Client: The target is 6,7-dimethyl-8-ribityllumazine synthase: MMGKVFEGNLVGTGLKVGIVTARFNEFITSKLLGGAEDALKRHGVEENDIEVAWVPGAFEIPLIAKKMAESGKYDAVLTLGTVIRGSTPHFDYVCNEVAKGVGSLSLTTGIPVIFGVLTTDTIEQAIERAGTKAGNKGYETAVGAIEMANLCKGIS

The starting minibinder is: EALSAAERYRRRANEALQDLVDVYLRRDDSDETREEALRILRRLADIVQRYSGDDADGRRIARAIHDIAAAFAKNGSVSEVIAQVFRLFSFQ

Structure prediction before any mutation:
Amino acid sequence: MMGKVFEGNLVGTGLKVGIVTARFNEFITSKLLGGAEDALKRHGVEENDIEVAWVPGAFEIPLIAKKMAESGKYDAVLTLGTVIRGSTPHFDYVCNEVAKGVGSLSLTTGIPVIFGVLTTDTIEQAIERAGTKAGNKGYETAVGAIEMANLCKGIS
Amino acid sequence: EALSAAERYRRRANEALQDLVDVYLRRDDSDETREEALRILRRLADIVQRYSGDDADGRRIARAIHDIAAAFAKNGSVSEVIAQVFRLFSFQ
Repeated sequence: MMGKVFEGNLVGTGLKVGIVTARFNEFITSKLLGGAEDALKRHGVEENDIEVAWVPGAFEIPLIAKKMAESGKYDAVLTLGTVIRGSTPHFDYVCNEVAKGVGSLSLTTGIPVIFGVLTTDTIEQAIERAGTKAGNKGYETAVGAIEMANLCKGIS
Repeated sequence: EALSAAERYRRRANEALQDLVDVYLRRDDSDETREEALRILRRLADIVQRYSGDDADGRRIARAIHDIAAAFAKNGSVSEVIAQVFRLFSFQ
């Protein structure tokens, strides 16, 4: 009748998580990191099992995310950053390169690499996604990573 | 190694800006919130002025923060005024 259904739970106990955080727009990205750390800890991830690498900007995220994902140390990798549209086409170029770079890493490494980079037209939009409430993109990214890590473990 | 003056400035400015994010998201125009916002704005302006050295950009930003705070003291939404300050620190 019914085939097996795989679902990832939200229990973070025993998971090891790497986080790549871009320094550009640091006061916003720091809030994303705080949200991610809060979510991981609330779901049982031990503080010593959360490792953070700071990179200068979003464009540098894929390289360090790749190194973390390939290291074999982590059950999931989060990528956090804040890119706000300026007056030049630089915004679209950076956003596309980061999204493509991060998006390919899960497929090539076999572990979840979660895209948590804010890409907004205004600074106000970015700040609205970086609060302490449930709308924090960093928090959401971390919860998704726990689910995907557990799902991946279940299918093997 | 020991933090450079630039790194200490960045850290302190970032902390003040994060405090402004918290006040901004409160969406509250009470006298208490206005006074809190003003304290943070004055602190941020002091950080920018004191640790930017003689950098023309730093002096311009500190002056802009003071101008925004002066306009704020009379009227206006706390969130709208803080948003003007955020735009001074938005990098594309």

Where do they meet?

Consultant: The binder's first and fourth helices cover a hydrophobic patch formed by target F27, I123 and I127, bordered by the charged E26, K31, E124 and E128. The binder's tail lies along target loops at F24, N25 and G86. All structures and binding effects here come from computation, not measurement.

Client: Is R87E an improvement or a regression over the starting design?

Consultant: Neither; it is predicted to perform on par. Binder R87, in helix 4, trades its salt bridge with target E124 for a like-charge encounter. That costs so little that the bridge seems dispensable. The start remains our reference, the best design so far.

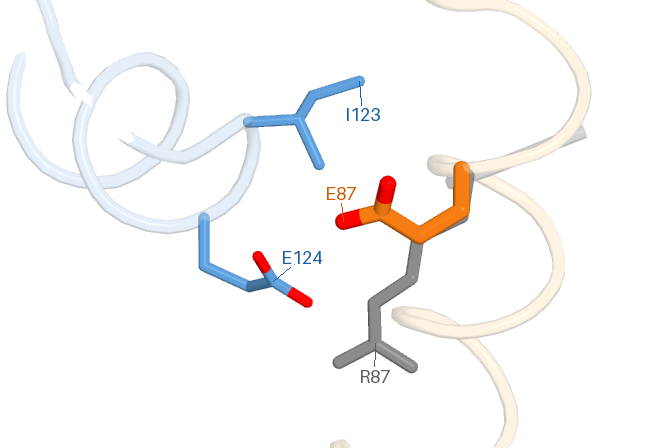
R87E near target I123 and E124, with the old side chain gray, the new one orange and target residues blue. Each close-up shows one of several predicted models, with close polar atoms joined by dashes; the text goes by what most predictions agree on, which may be fewer bonds.

Client: Would you label V21I+S79R beneficial, detrimental or neutral?

Consultant: Beneficial, by prediction. In helix 1, isoleucine keeps valine's contacts with target F27, K31 and I127, and its extra carbon reaches I28. In helix 4, S79 has no steady partner, whereas arginine forms a salt bridge with target E128. Either swap could be responsible, and both enter the reference.

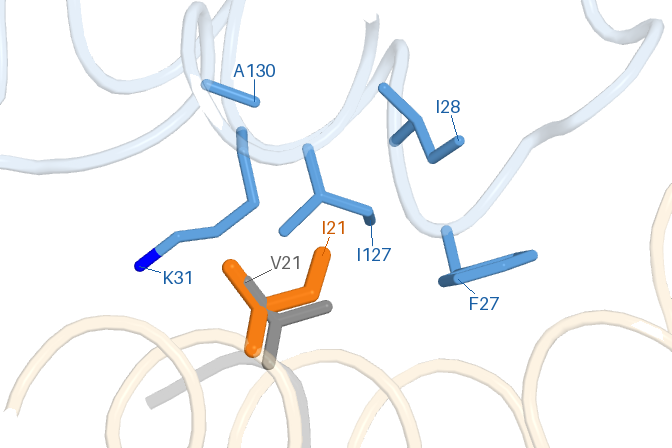
V21I among target F27, I28, K31, I127 and A130.

Client: With Q18Y+Y24K, is the complex more or less stable?

Consultant: Far less stable in the model. In the reference, binder Q18 rests against target F27 and K31, and binder Y24 against target I127. The variant cannot be placed reliably, so there are no new contacts to interpret. Crowding at 18 or losing the ring at 24 might explain it. Neither swap is kept.

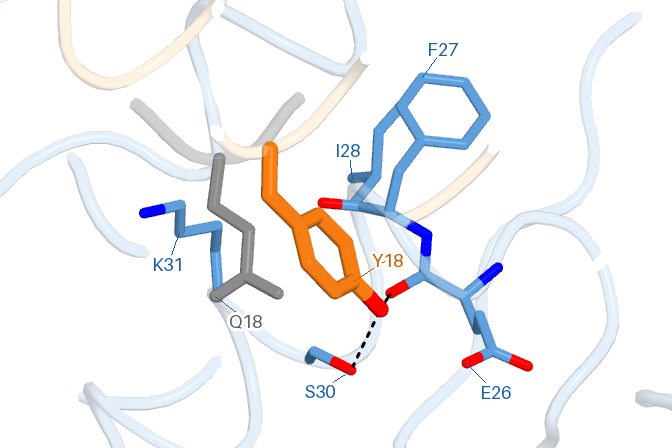
Q18Y beside target E26, F27, I28, S30 and K31.

Client: Does binding survive A83V intact?

Consultant: Yes, and it is predicted to improve. Both side chains sit against target E124 from helix 4, but the larger valine may fit more snugly along the glutamate's carbons. Binder Q92 also picks up target I84. V83 joins the reference.

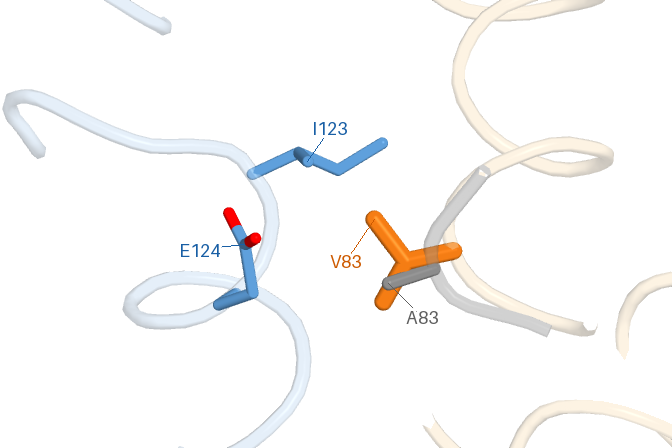
A83V next to target I123 and E124.

Client: Should Y24S be avoided?

Consultant: Yes, predicted binding drops sharply, and again no trustworthy arrangement emerges. This swap isolates binder position 24. Neither serine nor the earlier lysine offers a broad ring to cover target I127, which is probably what this spot needs. Y24 stays.

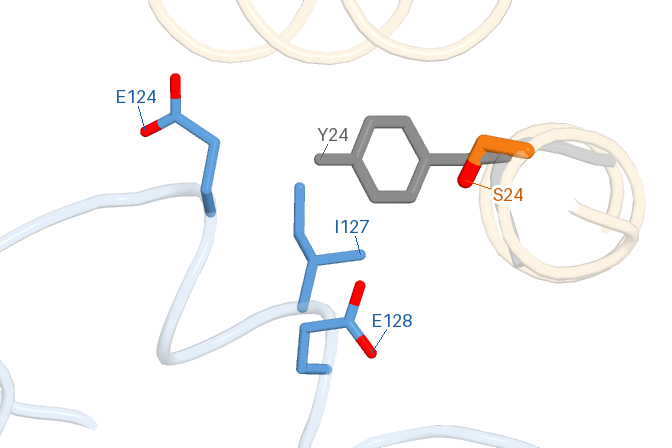
Y24S facing target E124, I127 and E128.

Client: In your opinion, does F91Q push affinity up or down?

Consultant: Up, the prediction says. In the binder's tail, glutamine preserves the contact with target F24 and the backbone hydrogen bond to N25, while its amide adds a bond to N25's backbone. Binder Q92 shifts from target I84 to G86 and bonds to the backbone of R85. Exposed loop backbone plausibly suits a polar partner better than a phenyl ring. Q91 is carried forward.

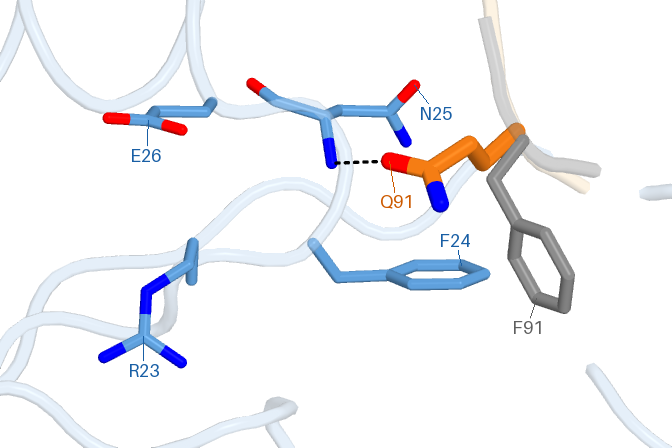
F91Q alongside target R23, F24, N25 and E26.

Client: Is Q91E a step forward or back from that reference?

Consultant: Neither; the modelled binding is comparable. Glutamate makes the same contacts with target F24 and N25, suggesting that length and the ability to accept a hydrogen bond matter more than charge. The reference keeps Q91.

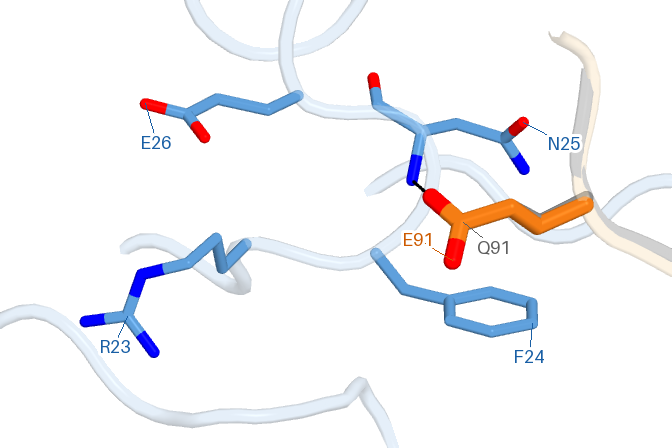
Q91E alongside target R23, F24, N25 and E26.

Client: Which label fits I21L+L25A+E80D?

Consultant: Detrimental, as computed. Leucine at 21 holds target K31 and I127 but lets go of F27 and I28. Alanine at 25, also in helix 1, gives up target I127 and E128 and only grazes T132. Binder position 80 has no lasting contact either way. Thinner hydrophobic packing is the likely cause, though the blame cannot be divided. The reference stands.

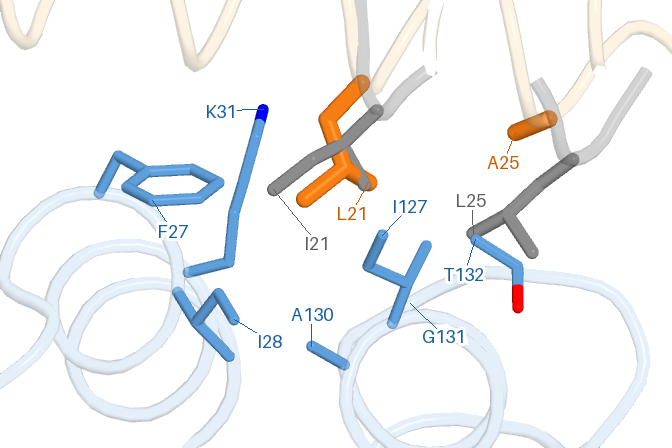
I21L+L25A with target F27, I28, K31, I127, A130, G131 and T132.

Client: Does A6N+R27G+S90Q make the complex more or less stable?

Consultant: It is expected to be about equally stable. Binder position 6 stays clear of the target, glycine in the loop at 27 removes a salt bridge to target E128, and glutamine at 90 touches target I123 as serine does. That bridge also looks expendable, unless the swaps offset each other. The reference is unchanged.

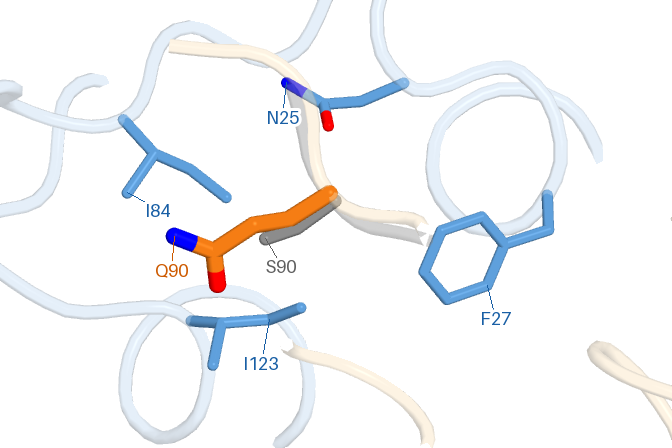
S90Q near target N25, F27, I84 and I123.

Client: Does binding come through R10Q+R27Y+F86Y intact?

Consultant: No, it weakens greatly in the prediction. Binder R10, which starts out paired with target E26, becomes a glutamine bonded to the backbone of E26 and F27. Binder Y27 replaces the salt bridge to target E128 with a hydrogen bond and packing. Binder Y86 meets target F27, I123 and I127 just as phenylalanine does. These contacts don't explain so large a drop, though a hydroxyl in that hydrophobic patch could be costly. All three are discarded.

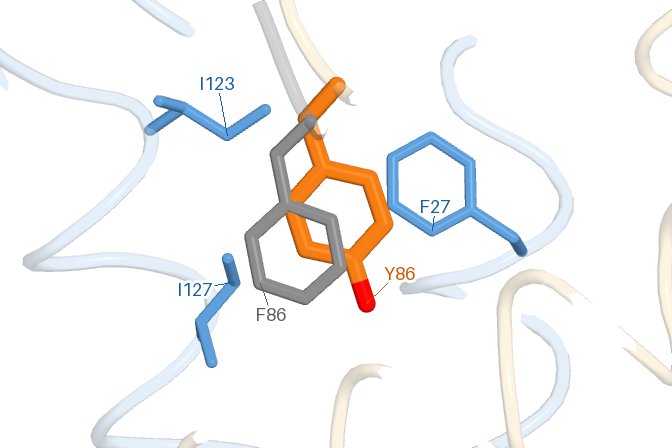
F86Y against target F27, I123 and I127.

Client: Is L25H one to avoid?

Consultant: Not necessarily; its predicted effect is neutral. Leucine lies against target I127 and E128, while histidine bonds to I127's backbone and touches E128, A130 and G131. Binder Y24 gains a hydrogen bond to target E128 as binder R79 loses its bridge there, so the changes may cancel. The reference retains L25.

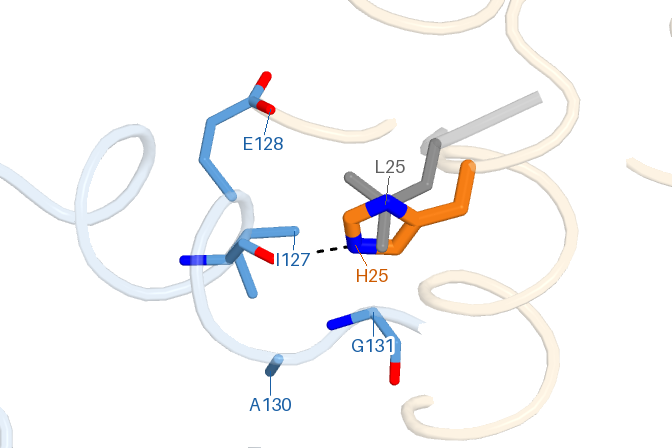
L25H beside target I127, E128, A130 and G131.

Client: Which way does L25F move affinity?

Consultant: Neither way, the model suggests. Phenylalanine keeps target I127 and E128 and extends to G131, while binder I21 slips off target I28. This edge of the site apparently accepts several bulky side chains. The reference stays as it is.

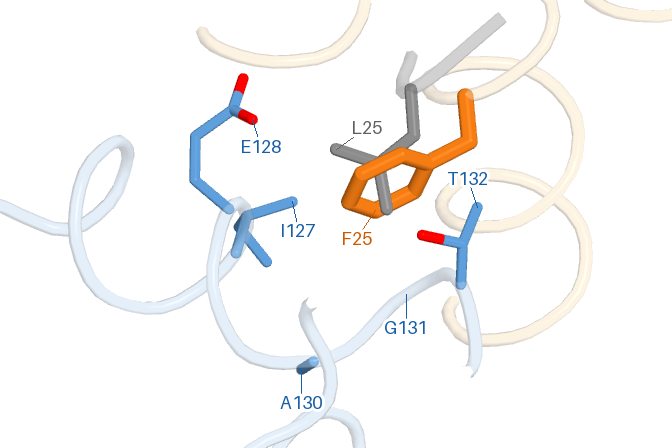
L25F beside target I127, E128, A130, G131 and T132.

Client: Is N14L+L17F+Q91S an improvement or a regression?

Consultant: A large predicted regression. Leucine at 14 touches target E26, F27 and S30 but cannot make asparagine's hydrogen bond to E26. Phenylalanine at 17 still meets target F27, yet binder Q18 and I21 lose that residue, perhaps pushed away by the added bulk. Serine at 91 no longer holds target F24 or N25. Any of these could contribute, and none is adopted.

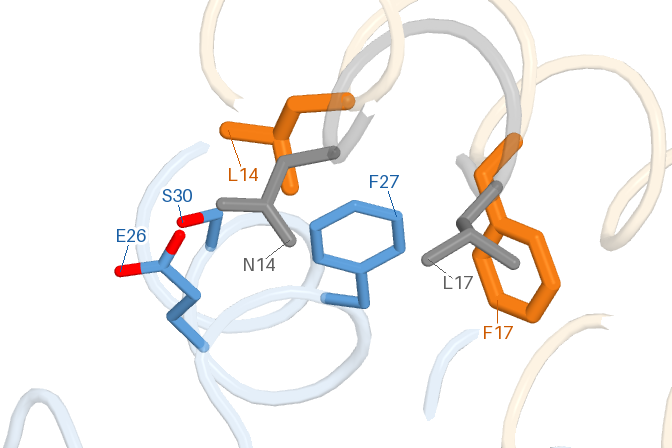
N14L+L17F around target E26, F27 and S30.

Client: Is Q18N beneficial, detrimental or neutral?

Consultant: Neutral, going by the prediction. The shorter amide leaves target F27, stays against K31 and hydrogen-bonds to S30. Binder F89 picks up target F27, while binder I21 loses I28. It looks like an even trade, and Q18 remains.

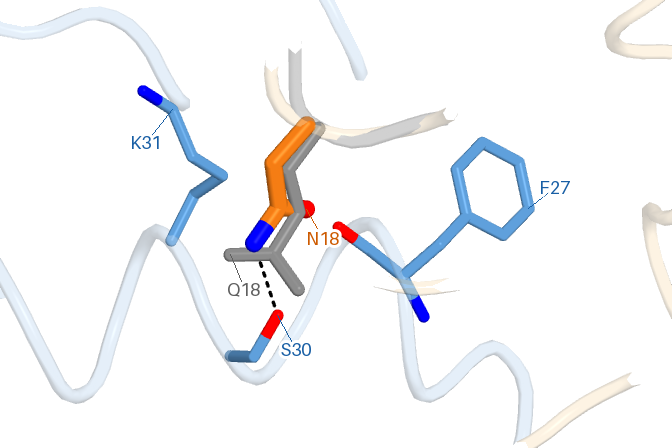
Q18N near target F27, S30 and K31.

Client: Would L25H+F86A+S90Q leave the complex more or less stable?

Consultant: More stable, as modelled, so this becomes the reference. Binder H25 bonds to the backbone of target I127 and G131. Binder A86 keeps target F27 and I123 but releases I127, and binder Q90 stays on I123. Binder Y24 gains a hydrogen bond to target E128, while the salt bridges from binder R79 and R87 disappear. L25H alone and the earlier variant containing S90Q both come out level, hinting that the smaller residue at 86 lets the helices settle better. But F86A is never tried alone, so the credit belongs to the combination.

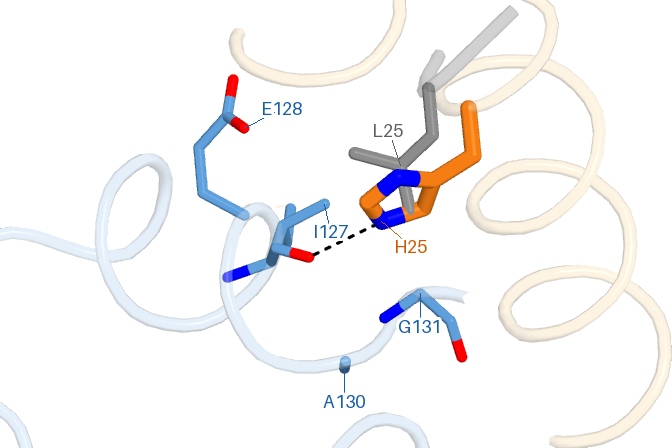
L25H with target I127, E128, A130 and G131.

Client: Which design is best overall?

Consultant: That last variant, which carries V21I+L25H+S79R+A83V+F86A+S90Q+F91Q. It has a confidently modelled interface and is predicted to bind far better than the start.

Its sequence is: EALSAAERYRRRANEALQDLIDVYHRRDDSDETREEALRILRRLADIVQRYSGDDADGRRIARAIHDIAAAFAKNGSVREVIVQVARLFQQQ

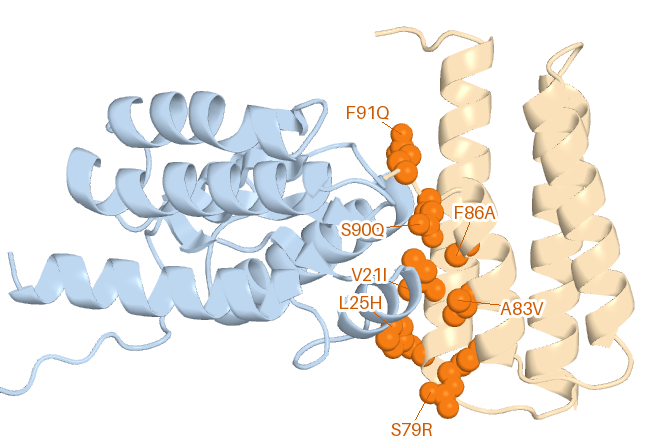
The whole final complex, with the target pale blue, the binder pale orange and side chains that differ from the start as orange spheres.

Client: So what does this target want from a binder?

Consultant: The predictions favor hydrophobic cover for target F27, I28 and I127, supplied by binder L17, I21 and Y24, with that tyrosine the clearest requirement. On helix 4, they favor valine at 83 against target E124, and they accept alanine at 86 alongside H25 and Q90.

Around that core, they favor hydrogen bonding: glutamine or glutamate at binder 91 for the backbone of target N25, and, less certainly, binder N14 for target E26. Binder 18 takes either amide, and binder 25 takes leucine, histidine or phenylalanine. The salt bridges from binder 27, 79 and 87 appear optional, while the one from binder D22 to target K31 persists but is untested.

Above all, the predictions argue against giving up the ring at binder 24. Tyrosine at 18 or 86, glutamine at 10, leucine at 14 or 21, phenylalanine at 17, alanine at 25 and serine at 91 also deserve caution, although each appears only within a combination predicted to weaken binding.